Mutations in a minibinder against Elusimicrobiota RuvC

The target, crossover junction endodeoxyribonuclease RuvC from an Elusimicrobiota bacterium: MKEISRVLGIDPGLERTGWAIAEKNENSKTALIASGLIETSSALSLQERLDKIYCEIKTLAEKYAPSQAAVEEIYFSKKAVSQRSTTYARGVIILALHRAKIPLSEYNPRTVKSFVSGNGNADKNQMTKAVSLIFSLKEPLTPDDVSDAAAIAFVHLRNSGFAALIEKGKKR

The starting design, an 83-residue minibinder: MSKAEEALWEYILRELRKNIRIISKIGKENPEFAPEVREFFKWARKTMKALKKPKGLPKGNFYFLVADQRALSIIDAAEKKNQ

The site was mostly helical. It combined the target's hydrophobic Phe115, Val116, Leu133, Ile134, Phe154 and Phe162 with the charged Arg158 and a polar strand-and-loop edge running from Asn25 to Thr30. The binder lay against it chiefly with helix 3, while helices 1 and 2 reached the target's Phe162 and Leu133, respectively. Every structure and binding effect described here was computed, and none was measured. Each mutant was made from, and compared with, the best design so far, called the working design.

Mutant 1. E79Q changed a glutamate late in helix 3 that hydrogen-bonded to the target's Asn27. Predicted affinity was higher, and this became the working design. Gln79 made the same hydrogen bond, which evidently needed no negative charge. The contacts did not explain the gain.

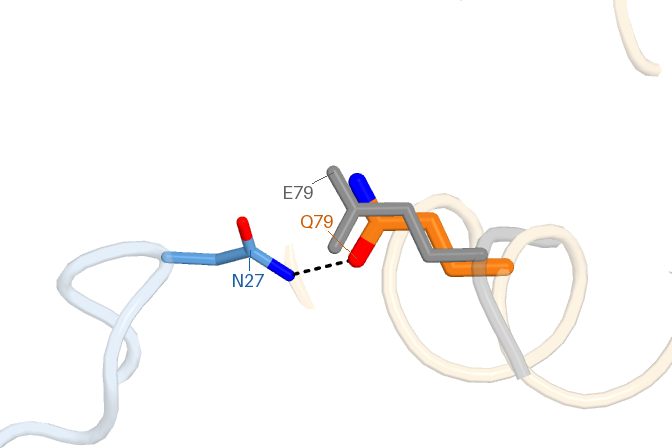
E79Q beside target Asn27, with the old side chain gray, the new one orange and target residues blue. Dashes in these pictures mark polar contacts in a single prediction; the description keeps to bonds found in a majority of the models.

Mutant 2. G56L put a side chain on a helix 3 glycine that had no lasting contact with the target. The calculation showed no real preference, and Gly56 stayed. Leucine made no steady contact either, so its added hydrophobic surface probably had nothing on the target to cover.

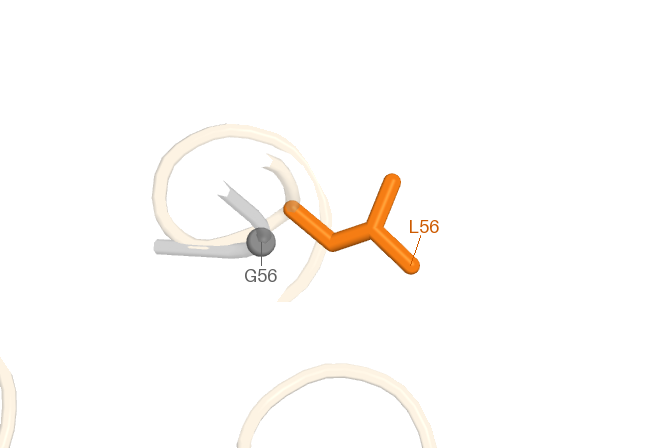
G56L, with no target residue near enough to draw.

Mutant 3. W43G removed the helix 2 tryptophan that rested against the target's Leu133. The mutant was expected to be a much weaker binder and was dropped. No reliable bound arrangement emerged. Glycine offers no side chain to cover a leucine and also tends to destabilize helices, so both the interface and the fold may have suffered.

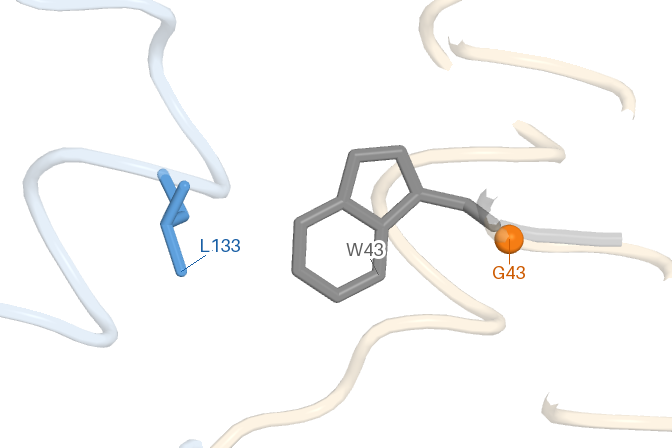
W43G overlaid on the working design's pose, with target Leu133.

Mutant 4. L72K replaced a helix 3 leucine lying against the target's Lys29. Predicted affinity was essentially unchanged, so Leu72 was retained. The new lysine lay along the target's Asn27, Ser28 and Lys29. Its hydrocarbon stem could plausibly stand in for leucine while the charged tip remained in water.

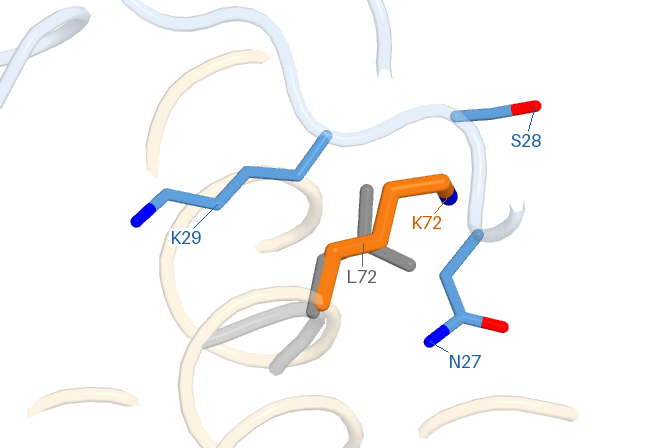
L72K with target Asn27, Ser28 and Lys29.

Mutant 5. V66A trimmed a helix 3 valine that touched the target's Leu133. The calculation strongly disfavored it, and Val66 stayed. The mutant could not be placed on the target with confidence. Alanine suits a helix well, so the likelier cause was a gap in the hydrophobic packing around Leu133.

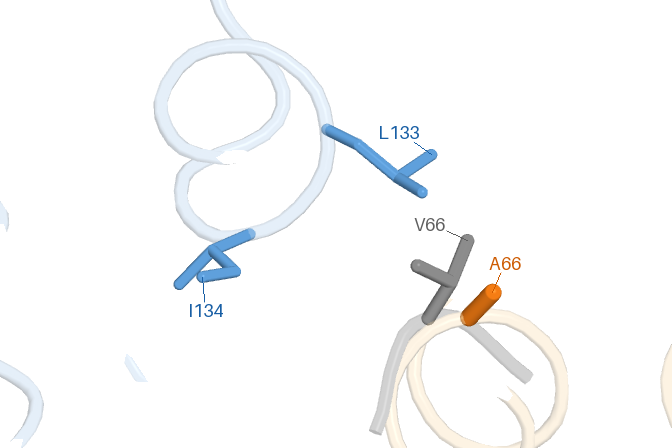
V66A with target Leu133 and Ile134.

Mutant 6. R38K exchanged one positive residue for another in helix 2, where the arginine had no persistent target contact. The mutation was expected to leave affinity about the same and was not adopted. Lysine also stayed clear of the target, as might be expected for a conservative swap outside the interface.

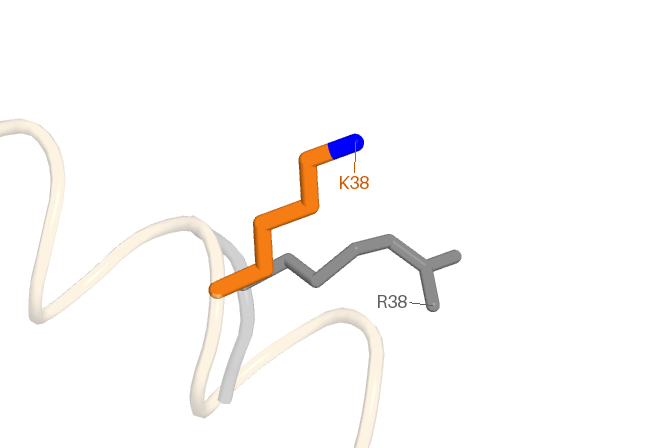
R38K, with no target residue within drawing range.

Mutant 7. L65Y altered the helix 3 leucine that sat against the target's Phe115 and Phe154. Predicted affinity was far lower, and the working design kept its leucine. The modelling settled on no dependable complex. Although aromatic rings often pack well together, tyrosine was probably too large and rigid for this space.

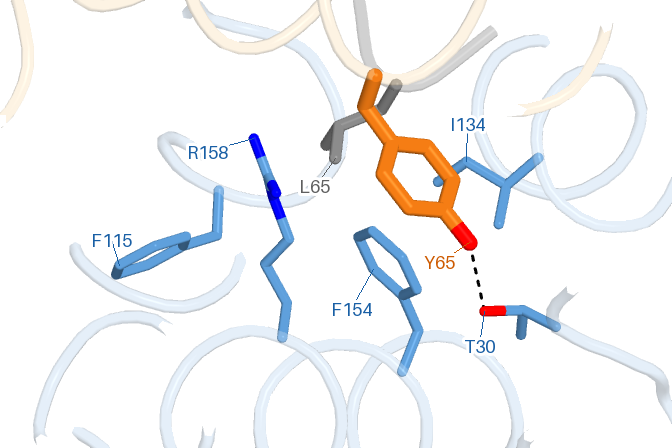
L65Y among target Thr30, Phe115, Ile134, Phe154 and Arg158.

Mutant 8. S73R replaced a helix 3 serine that both touched and hydrogen-bonded to the target's Lys29. This was expected to reduce affinity greatly and was set aside. Arg73 instead bonded to the backbone of the target's Phe135 and lay against Ser136. The binder's Lys59 gained contact with target Gly118, but its Gln69 lost its packing on target Thr30 and Ile134 and its bond to the Ile134 backbone. A long, positive side chain beside Lys29 seems to have disturbed more than it added.

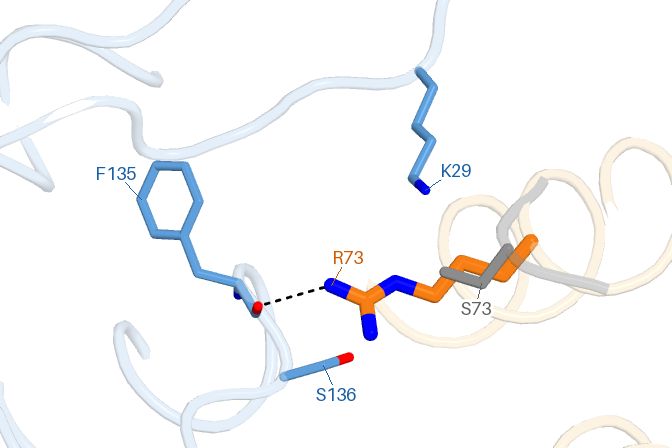
S73R with target Lys29, Phe135 and Ser136.

Mutant 9. N61I changed a helix 3 asparagine that lay against the target's Phe115 and hydrogen-bonded to its backbone. The mutant was heavily disfavored by the calculation, so Asn61 remained. Its placement on the target was uncertain. Isoleucine's side chain cannot hydrogen-bond, and hydrophobicity apparently could not make up for that, even beside a phenylalanine.

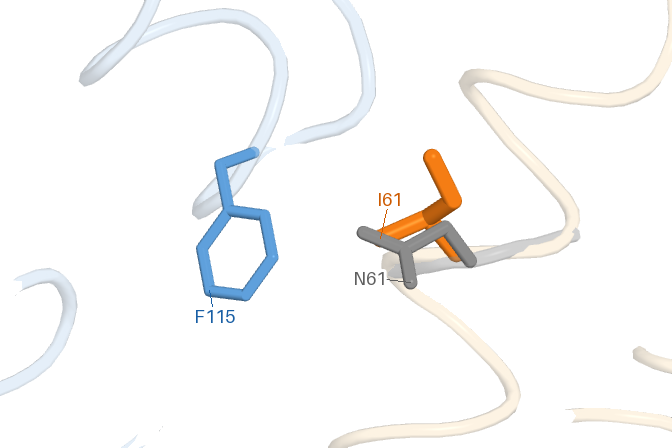
N61I overlaid on the working design's pose, with target Phe115.

Mutant 10. L72N returned to the leucine resting on the target's Lys29. A much weaker binder was predicted, and Leu72 again stayed. Asn72 touched the target's Ser28 and Lys29 and bonded to the Ser28 backbone. The binder's Gln69 gained a hydrogen bond to target Thr30, while its Ser73 lost the one to Lys29. Since lysine had been tolerated, the trouble was probably asparagine's short reach and scant hydrocarbon surface.

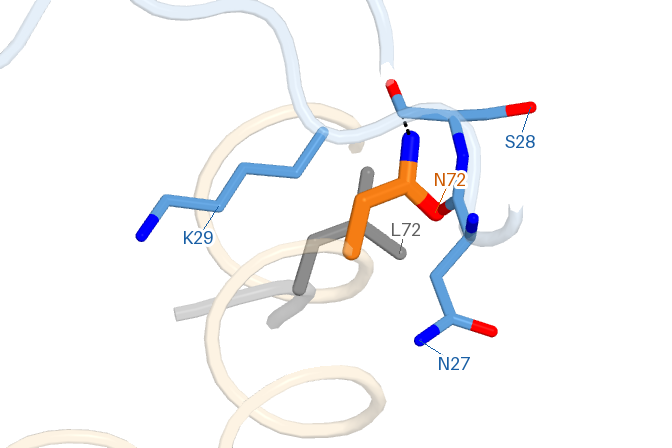
L72N with target Asn27, Ser28 and Lys29.

Mutant 11. L65N placed an amide where leucine met the target's Phe115 and Phe154. The mutation was expected to enhance affinity and joined E79Q in the working design. Asn65 hydrogen-bonded to the target's Phe115 backbone and to Arg158, and packed against Ile134 and Phe154. The binder's Lys59 also picked up contact with target Gly118. This hydrophobic-looking spot held polar partners that leucine could not satisfy, and asparagine was probably compact enough to engage them where tyrosine would not fit.

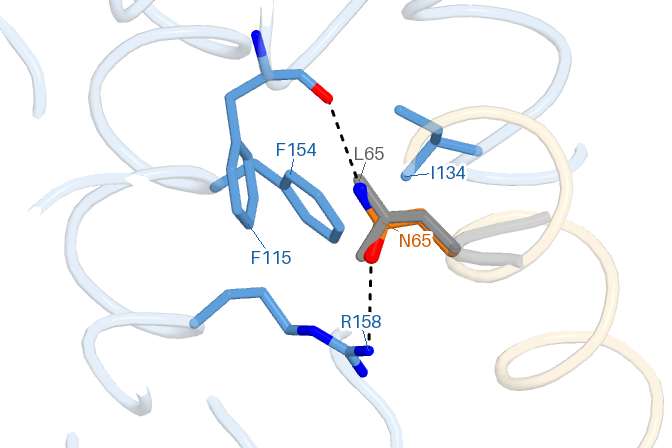
L65N with target Phe115, Ile134, Phe154 and Arg158.

Mutant 12. V66R substituted arginine for the valine on the target's Leu133. Predicted affinity fell sharply, and the mutation was discarded. No trustworthy binding mode was found. Arginine would bring bulk and charge into a hydrophobic contact; together with the alanine result, this suggested a need for a nonpolar side chain of about valine's size.

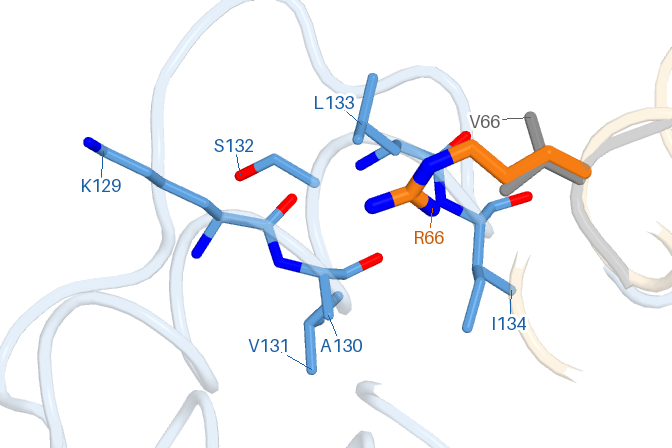
V66R overlaid on the working design's pose, with target residues Lys129 through Ile134.

Mutant 13. F62M replaced the helix 3 phenylalanine nestled against the target's Val116, Ser117, Ala130 and Ile134. The mutant was expected to be a weaker binder, so Phe62 was kept. Methionine still reached Val116, Ser117 and Ala130 but missed Ile134, and the binder's Lys59 lost touch with target Gly118. A flexible chain probably filled this patch less completely than a broad ring.

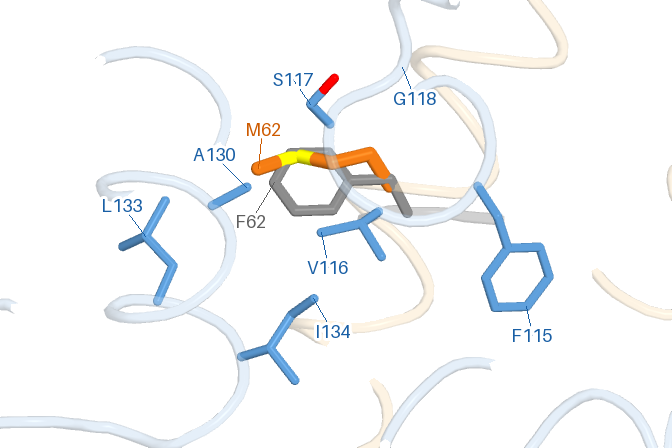
F62M with nearby target residues, including Val116, Ser117, Ala130 and Ile134.

Mutant 14. W43D put a short acidic residue in place of the tryptophan covering the target's Leu133. The calculation disfavored it by a wide margin, and Trp43 stayed. Asp43 had no steady target contact, and the losses spread to helix 3. The binder's Phe62 left target Ile134, its Val66 left target Leu133, and its Arg70 lost a hydrogen bond to the Leu133 backbone. In keeping with the glycine result, the large ring seemed to support the surrounding interface as well as make its own contact.

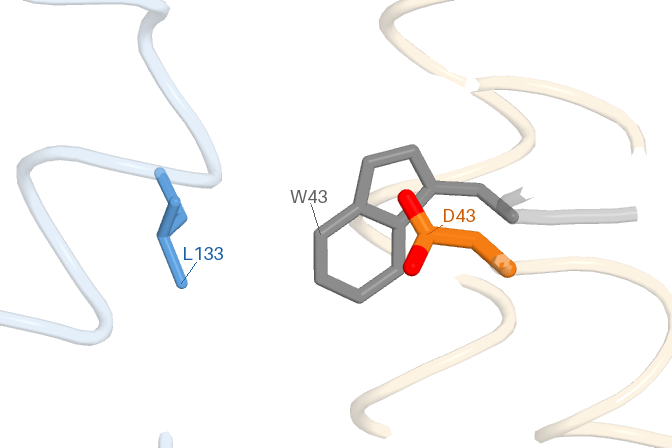
W43D with target Leu133.

Mutant 15. D68K reversed the charge of the helix 3 aspartate that formed a salt bridge with the target's Arg158. Predicted affinity was much lower, and the aspartate was retained. Lys68 still lay against Arg158, bringing positive charges close together. Trading attraction for repulsion was the likely cause.

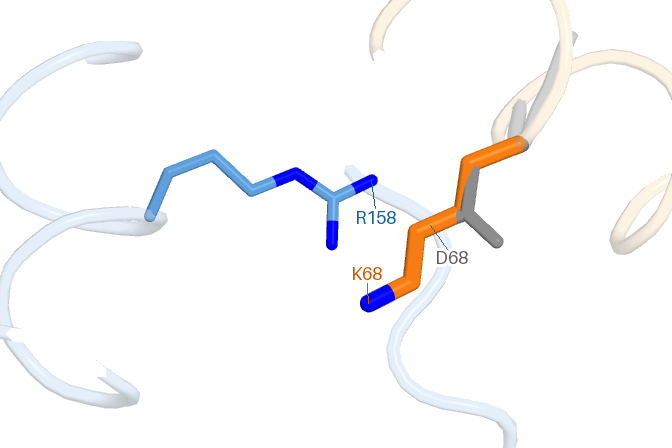
D68K with target Arg158.

Mutant 16. P58A changed a proline early in helix 3 that touched the target's Gly118. No appreciable shift in affinity was predicted, and Pro58 stayed. Alanine touched Gly118 too, suggesting that the proline ring was not essential. The binder's Lys59 lost its own contact with Gly118, at no evident cost.

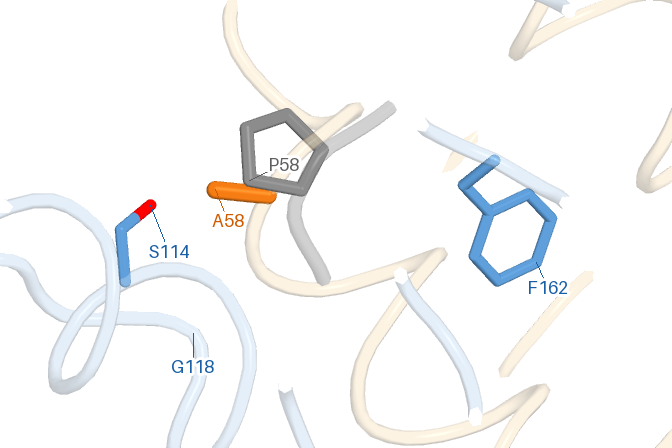
P58A with target Ser114, Gly118 and Phe162.

Mutant 17. L8Y enlarged the helix 1 leucine that met the target's Phe162. The mutant was expected to bind about as well as the working design, which was left unchanged. Tyr8 maintained the Phe162 contact, while the binder's Lys59 again slipped away from target Gly118. This position apparently had room for a ring but gained nothing from it.

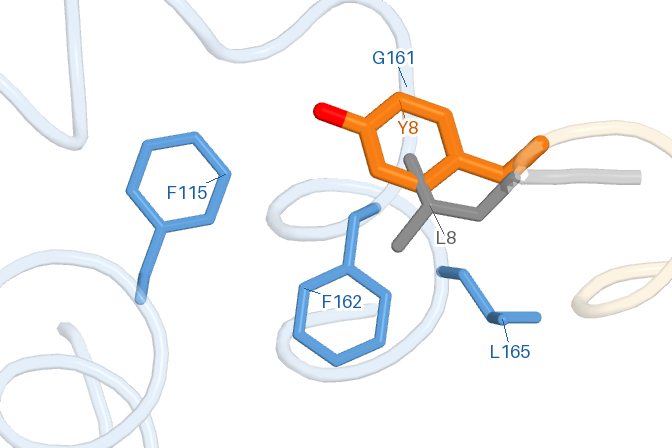
L8Y with target Phe115, Gly161, Phe162 and Leu165.

The best design overall was L65N+E79Q. It was expected to be a much stronger binder than the starting design, and its interface was modelled with confidence.

Final sequence: MSKAEEALWEYILRELRKNIRIISKIGKENPEFAPEVREFFKWARKTMKALKKPKGLPKGNFYFNVADQRALSIIDAAQKKNQ

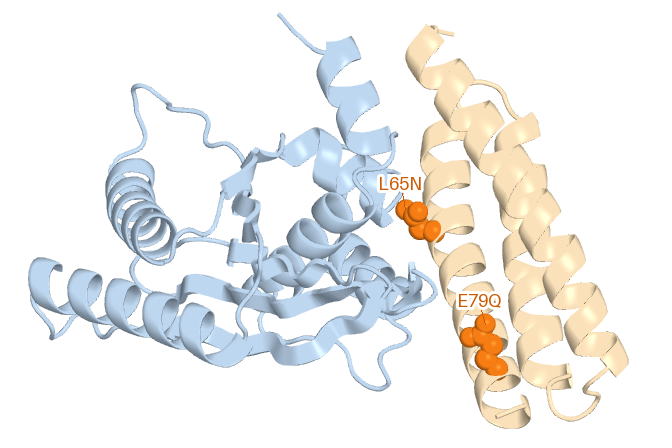
The whole final complex, with the target pale blue, the binder pale orange and the side chains changed by L65N+E79Q as orange spheres.

Against this target, the predictions favored a closely fitted hydrophobic center, with the binder's large Trp43 and compact Val66 on target Leu133 and its aromatic Phe62 spanning target Val116, Ser117, Ala130 and Ile134. Beside that center, they favored small amides at binder positions 61 and 65 to bond with the target's Phe115 backbone, and Asn65 and an acidic residue at 68 to engage target Arg158. Along the polar edge, they favored leucine or lysine at 72 and a small serine at 73 against target Lys29, with glutamine at 79 for target Asn27. The binder's Gln69, Arg70 and Asp76 supplied further hydrogen bonds but were never mutated, while positions 8, 38, 56 and 58 tolerated the substitutions tried.

The predictions argued against shrinking or charging the side chains on target Leu133, giving up the ring at 62, and placing isoleucine at 61, tyrosine at 65, asparagine at 72, or a positive residue at 68 or 73. New hydrogen bonds were not enough by themselves: those from Asn72 and Arg73 came with the loss of neighboring contacts and much lower predicted affinity.